# Side-chain swaps in a minibinder against a bacterial STAS domain protein

The binder covers a surface near the N-terminus of its target, a bacterial STAS domain-containing protein, where two helical stretches and the loop between them offer greasy side chains mixed with polar groups. Every structure and outcome here is computed, and none has been tested in the laboratory.

Target: MITEIDVSGVLSRTLCEFHNDLVTRPTGRAVRTSIEAELSGVRGVNVVVLDFSSVRLIDCSCADEIVAKLVAGSLEPGSPAGETFFLIRGLAEHHVEQIDEVLQRQQLALVAVLDGALRLLGRVTDGARAAFERLVLLGSAAAEELAAELAWSADETRAVLDELAGRRLVVREAGRYLPPTSAA

Starting binder, 71 residues: GKSVKEIVDEFEDYFTEEELEYLRKESEKFFNSGNVTKEELKKLAKKFFKKFPNKLSVVHGLSLVLYQKMN

Backbone model:
């Protein structure tokens, strides 16, 4: 299942059509709470698309409260959202700078659409990033297929892919791995 | 939940103490008015926008948190 959330729309739906800035920690907390409420009824495997296309500015407090805390919360054992895979899109360069920084500081990672391609933001090893990027080019792969593409051992490749899957950066299904869908 | 004072005080880093007292007083007056509606909160938010023209994004955030308190 794919759920698309217009992040600026969460902010503007209440009172004010004048601003699409995500600044201040209490504001970020309020936006995250609204997003969490929208997701509370979702069961099973789902892809949540966070769309920043209409956001003008984001400060580090809002990047932390909205993006970092949503990602971290979905990884908590017993998360009520089921298996949630986040995808972020509609980012300007200055959004990427703020979001990437807070994710890296907290050892988190997130799939983003950048320049029409799926990339990883945040903290991942060079090997995991290379594996993810090759997987995106293939569309899907078993660990052995990706290992051949990277000239790695199958065991090493499977370990990297399983780590990415555990972090909700790739979907593991029927012995294959694939990036979260970018369907919009 | 949080009191009106507690909500306003979460924004302390963005306002002087005098400005915070104004925000507390006006927000409490609104919630004690007997007419706590979305339309009346929208009027309060516009009053804050006029008072703080250089802090519109912060006032917008405060207005969002006050709106969530209504619900």

All swaps are in the binder. Each mutant is made from, and compared with, the incumbent, meaning the best design so far.

## Arg24Glu + His60Thr

What does Arg24Glu + His60Thr do to the starting design? It is predicted to strengthen binding and becomes the incumbent. In the binder's fourth helix, His60 lies against the target's Leu11, Cys16 and His19. Thr60 keeps Leu11, reaches Phe18 and hydrogen-bonds to the His19 backbone. Position 24, in the second helix, has no lasting target contact either way. Threonine is the likelier contributor, though the swaps are not separated.

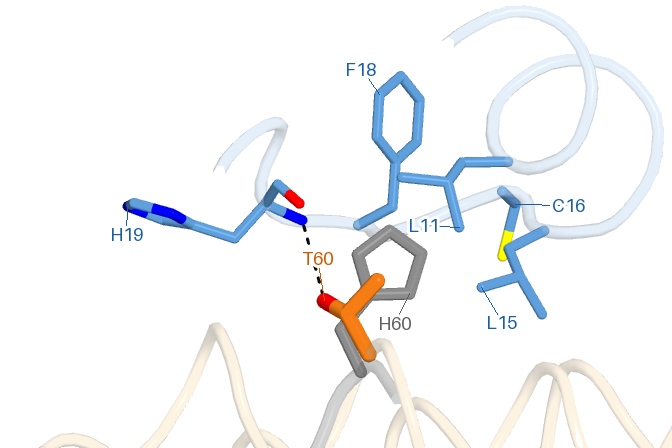
His60Thr beside the target's Leu11, Cys16, Phe18 and His19, with the old side chain gray, the new one orange and target residues blue. The close-ups each come from a single predicted structure, whose polar contacts are dashed; the description keeps to bonds found in a majority of the models.

## Lys46Leu + Leu64Val

How does Lys46Leu + Leu64Val fare? The pair is expected to reduce affinity and is dropped. In the incumbent, Lys46 of the third helix touches the target's Glu17, while Leu64 of the fourth nestles among Val10, Leu11, Thr14 and Ala30. Valine may be too short for that patch, but the mutant cannot be placed reliably, so its contacts are unknown.

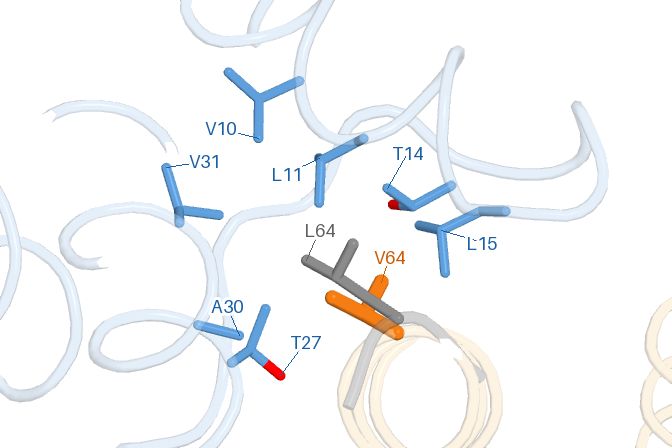
Leu64Val with the target's Val10, Leu11, Thr14 and Ala30.

## Thr60Arg

What follows from Thr60Arg? Binding is predicted to weaken, so threonine stays. Arginine retains the contacts with the target's Leu11, Phe18 and His19, and adds hydrogen bonds to Asn20 and the Phe18 backbone. Extra bonds need not help: confining a long, charged side chain may cost more than they return.

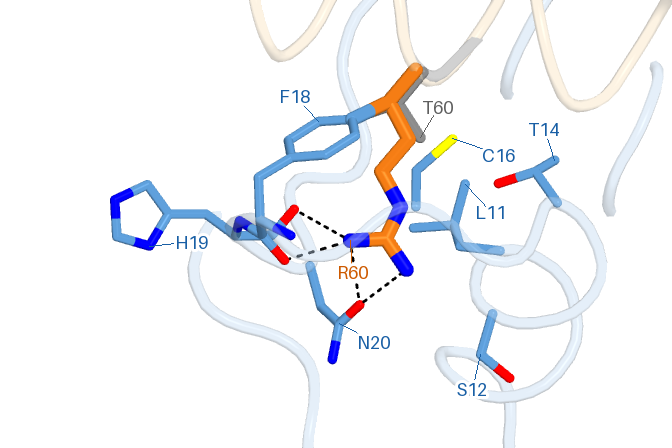
Thr60Arg near the target's Leu11, Phe18, His19 and Asn20.

## Ala45Val

Does Ala45Val make a difference? It is expected to enhance affinity and is carried forward. Alanine, in the third helix, makes no persistent target contact, whereas valine reaches the target's Leu15. The added hydrophobic bulk probably fills a gap, although the binder's Phe49 loses touch with Phe18.

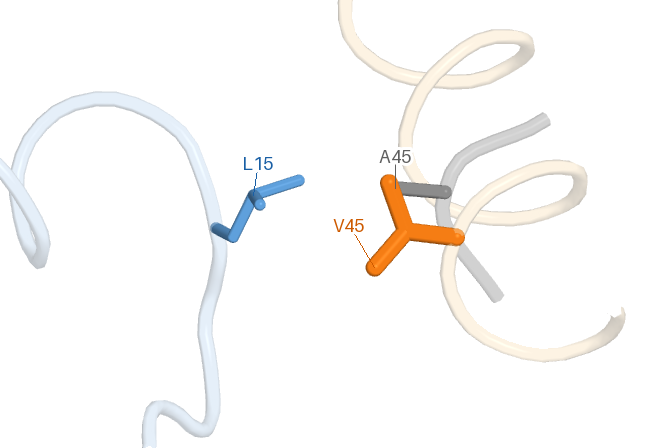
Ala45Val and the target's Leu15.

## Val36Lys + Leu41Trp + Leu56Pro

Where does Val36Lys + Leu41Trp + Leu56Pro lead? The mutant is predicted to strengthen binding and takes over as incumbent. Loop position 36 stays off the interface. In the third helix, Trp41 grazes the target's Thr14 and Leu15, where leucine had no stable contact left. Pro56 rests on the target's His19 as leucine did, and may steady the start of the fourth helix. No single swap can claim the gain.

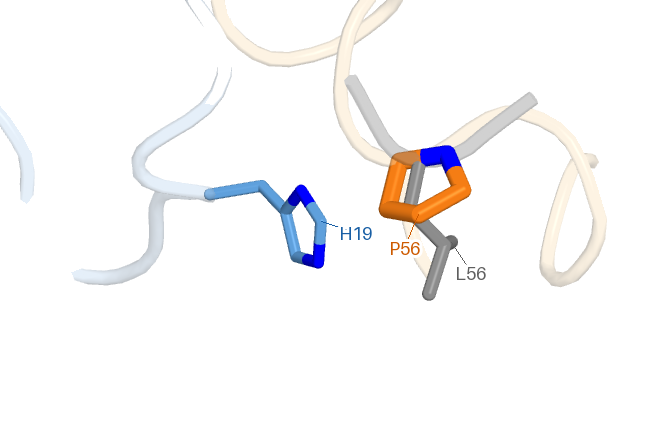
Leu56Pro next to the target's His19.

## Gly61Thr

What is the effect of Gly61Thr? It is predicted to weaken binding greatly and is rejected. Gly61, in the fourth helix, just brushes the target's Thr27, and the mutant has no dependable bound arrangement. A branched side chain may crowd a spot where the helix comes close to the target.

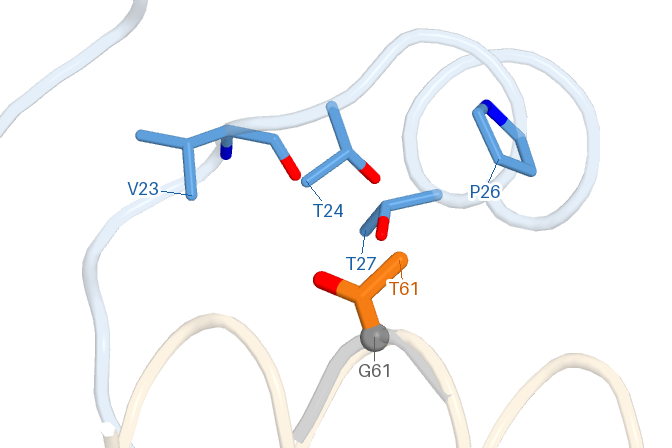
Gly61Thr laid onto the earlier design's pose, with the target's Val23, Thr24, Pro26 and Thr27.

## Glu10Lys + Phe49Ser + Leu64Phe

How does Glu10Lys + Phe49Ser + Leu64Phe compare? Affinity is expected to fall sharply, and the incumbent stands. Glu10, in the first helix, forms a salt bridge with the target's Arg29; lysine puts like charges together instead. Ser49 gives up the third helix's hold on Glu17 and Phe18. Phe64 adds the target's Thr14 and Val31 to leucine's contacts, but whether that helps is hidden by the other swaps.

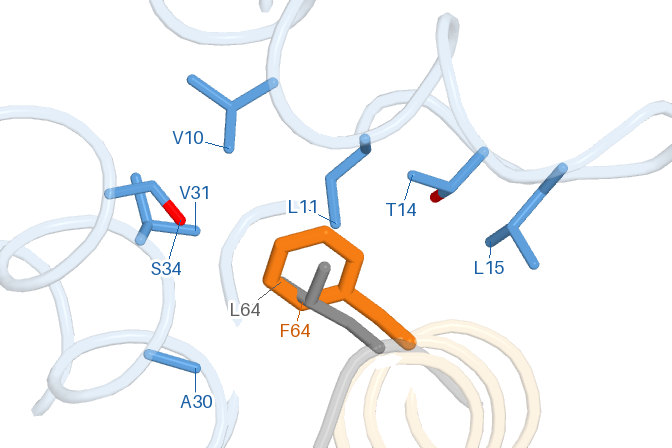
Leu64Phe among the target's Val10, Leu11, Thr14, Ala30 and Val31.

## Gly61Tyr

What happens with Gly61Tyr? A large reduction in affinity is expected, so glycine remains. Its light touch on the target's Thr27 gives way to a complex that cannot be modelled with confidence. Threonine and tyrosine differ widely in shape, which suggests there is little room for a side chain here.

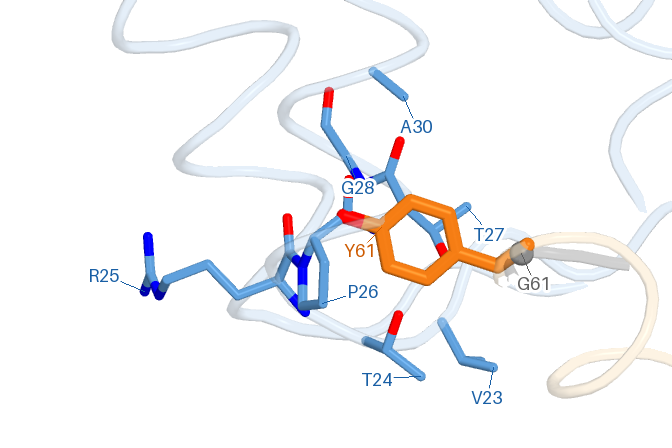
Gly61Tyr laid onto the earlier design's pose, near the target's Thr24, Pro26, Thr27 and Ala30.

## Thr60Tyr

What does Thr60Tyr bring? It is predicted to weaken binding severely and is discarded. Tyrosine lies against the target's Leu15 and His19 and hydrogen-bonds to the Ser8 backbone, but forfeits Leu11, Phe18 and the bond to the His19 backbone. The binder shifts and loses contacts with the target's Cys16 and Thr24, as though the ring were too bulky.

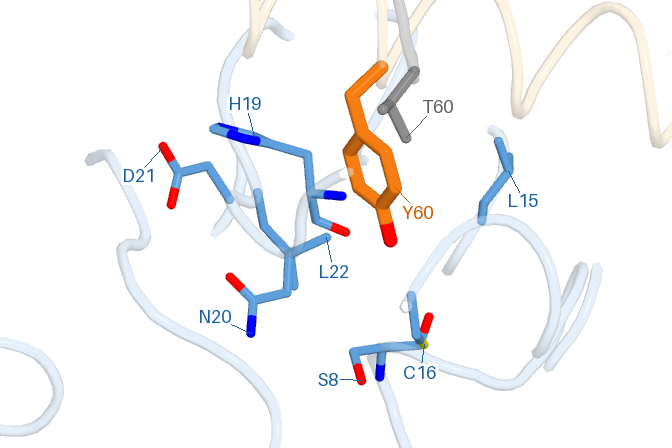
Thr60Tyr with the target's Ser8, Leu15 and His19.

## Phe48Leu

Does Phe48Leu matter? It is expected to enhance affinity, giving a new incumbent. Neither side chain at this third-helix position holds a contact with the target, although the binder's Trp41 now settles against the target's Leu15. Altered packing within the binder could be responsible; contacts at position 48 do not explain the gain.

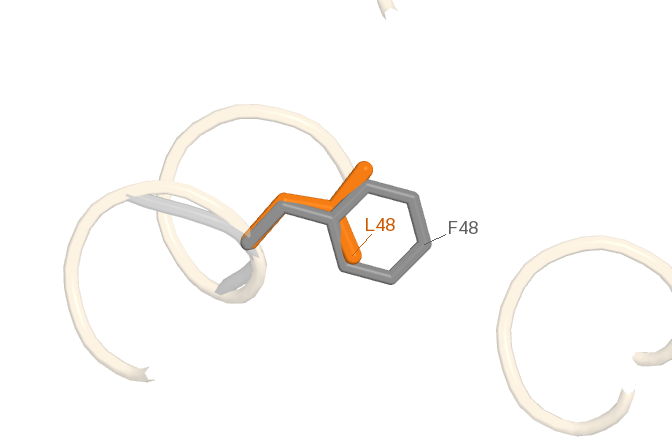
Phe48Leu, with no target residue close enough to be drawn.

## Phe49Arg + Thr60Asp

What comes of Phe49Arg + Thr60Asp? Binding is predicted to weaken substantially, and neither swap is kept. Arg49 trades the ring's packing on the target's Glu17 and Phe18 for a hydrogen bond to the Glu17 backbone. Asp60 bonds to both the backbone and side chain of His19, but exchanges Leu11 for Leu15. Burying charges on this partly greasy surface may be costly.

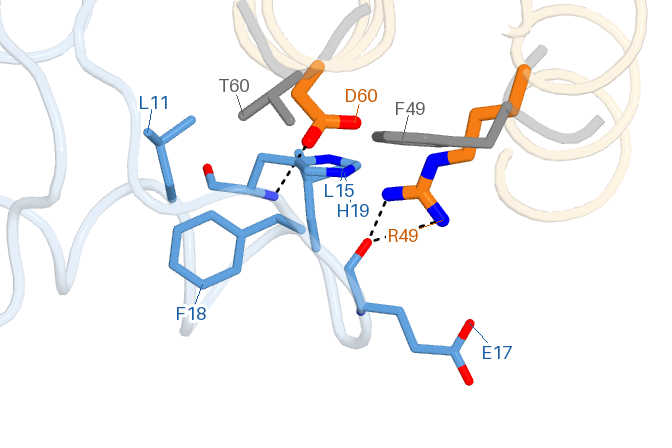
Thr60Asp and Phe49Arg beside the target's Leu11, Leu15, Glu17, Phe18 and His19.

## Lys2Arg + Phe49Met + Tyr67Arg

How does Lys2Arg + Phe49Met + Tyr67Arg turn out? It is expected to reduce affinity markedly and is set aside. Near the binder's N-terminus, Arg2 avoids lysine's close approach to the target's like-charged Arg29. However, Met49 lets go of Glu17 and Phe18, and Arg67, in the fourth helix, loses the target's Thr14. The missing aromatic packing plausibly outweighs any electrostatic relief.

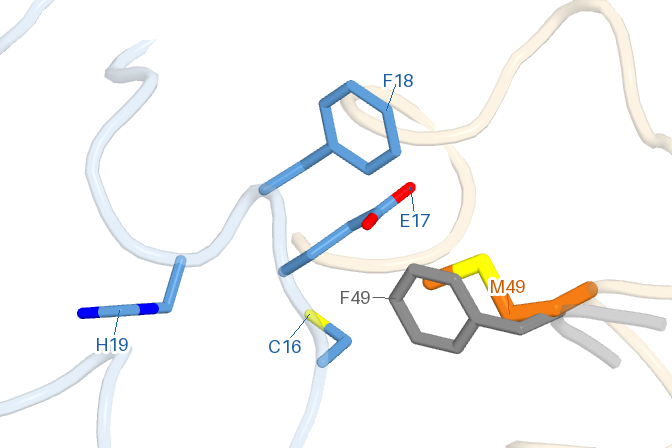
Phe49Met near the target's Cys16, Glu17, Phe18 and His19.

## Phe11Leu + Leu64His

What does Phe11Leu + Leu64His do? The prediction is much weaker binding, so the incumbent holds. The binder's Phe11, in the first helix, covers the target's Thr24 and Pro26, while Leu64 meets the target's Val10, Leu11 and Ala30. No reliable placement emerges for the mutant. Shrinking the first side chain or making the second polar could each undermine hydrophobic packing.

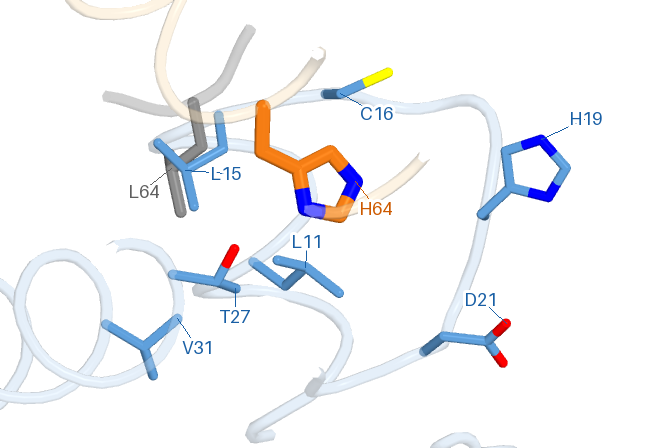
Leu64His with the target's Leu11, Leu15, Thr27 and Val31.

## Phe49Leu + Thr60Ile + Gln68His

How does Phe49Leu + Thr60Ile + Gln68His perform? Affinity is expected to drop steeply, and the mutant is not retained. Leu49 keeps the target's Phe18 but not Glu17. Ile60, branched like threonine but lacking its hydroxyl, loses Leu11 and the bond to the His19 backbone. Late in the fourth helix, His68 replaces glutamine's bond to the Ala30 backbone with one to Ser34. The binder shifts, its third helix leaving Cys16, and the blame cannot be divided.

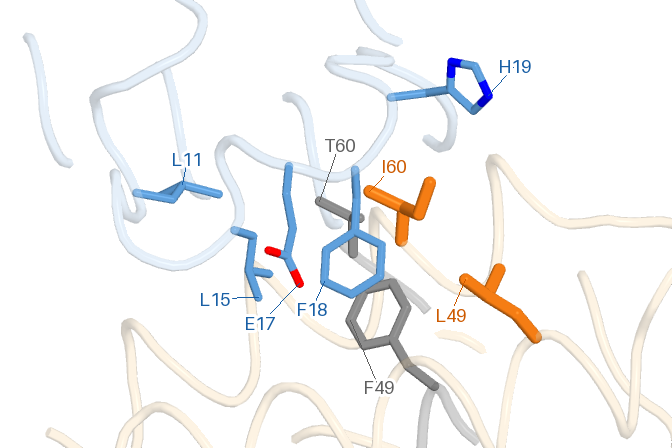
Thr60Ile and Phe49Leu beside the target's Leu11, Glu17, Phe18 and His19.

## Pro56Lys

What is the result of Pro56Lys? It is predicted to weaken binding, so proline stays. Both side chains lean on the target's His19, and the contacts explain little, though the binder's Lys46 slips off Cys16. Proline's rigidity may suit the start of this helix better than lysine's flexibility.

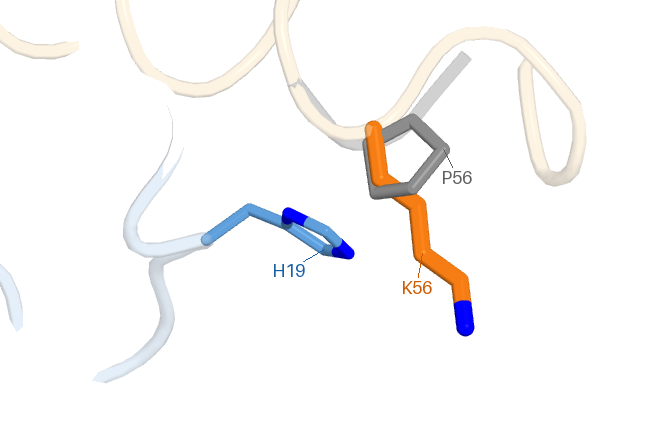
Pro56Lys next to the target's His19.

## Trp41Tyr

What changes with Trp41Tyr? Affinity is expected to be far lower, and tryptophan is kept. In the incumbent, Trp41 lies on the target's Leu15 and hydrogen-bonds to the Thr14 backbone. Tyrosine preserves the packing but not the bond, suggesting that the placement of the indole NH matters beyond simply having an aromatic ring.

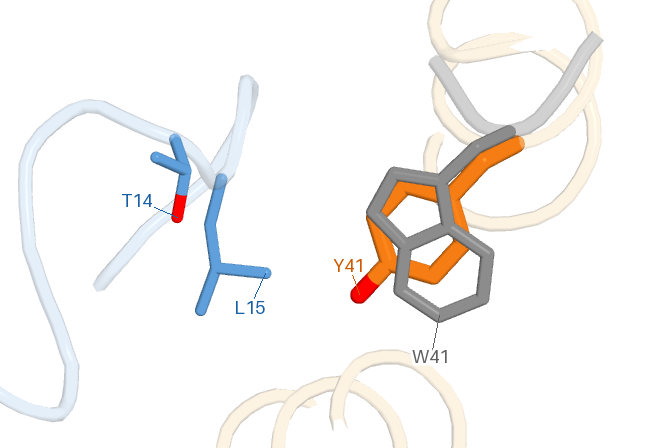
Trp41Tyr with the target's Thr14 and Leu15.

## Glu10Gly + Lys42Ile + Thr60Leu

How does Glu10Gly + Lys42Ile + Thr60Leu fare? It is predicted to weaken binding considerably, leaving the incumbent in place. Gly10 loses the salt bridge to the target's Arg29 and scarcely reaches Pro26. In the third helix, Ile42 skims the target's Thr14, whereas lysine rested on Cys16. Leu60 spreads over Leu15, His19, Asn20 and Asp21 without threonine's backbone bond. Any of these could contribute.

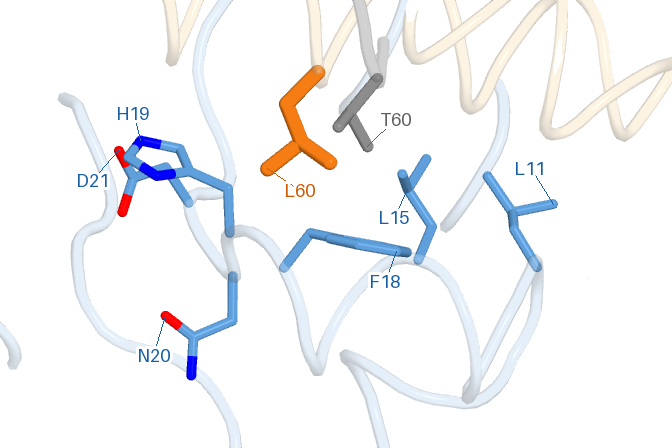
Thr60Leu near the target's Leu15, His19, Asn20 and Asp21.

## What the predictions favor

The best design carries Arg24Glu + Val36Lys + Leu41Trp + Ala45Val + Phe48Leu + Leu56Pro + His60Thr. Its interface is modelled confidently, and it is predicted to bind far more strongly than the start.

Final binder: GKSVKEIVDEFEDYFTEEELEYLEKESEKFFNSGNKTKEEWKKLVKKLFKKFPNKPSVVTGLSLVLYQKMN

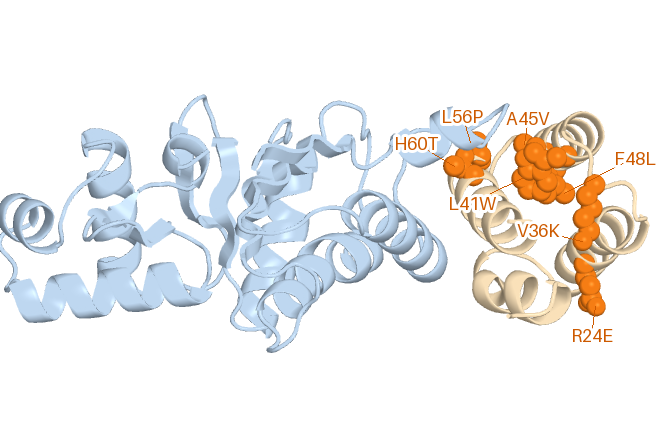
The final complex, with the target pale blue, the binder pale orange and side chains that differ from the start as orange spheres.

Single swaps give the firmest guidance. The predictions favor a compact, neutral hydrogen-bonding residue at binder position 60, with threonine reaching the target's Leu11, Phe18 and His19 backbone. They favor glycine at 61, tryptophan at 41 against the target's Thr14 and Leu15, and valine at 45 near Leu15 and Cys16. Proline is preferred to lysine at 56, and leucine to phenylalanine at 48, away from the interface.

Combined swaps suggest, less firmly, keeping the binder's Phe49 on the target's Glu17 and Phe18, and Leu64 on the patch formed by the target's Val10, Leu11 and Ala30. The same goes for the binder's Phe11 over Thr24 and Pro26, and for the acidic Glu10 opposite Arg29.

The changes to avoid are added bulk at 61, large or charged residues at 60, and loss of the ring at 49. On this surface, the predictions favor a close fit with well-placed backbone hydrogen bonds over simply adding contacts.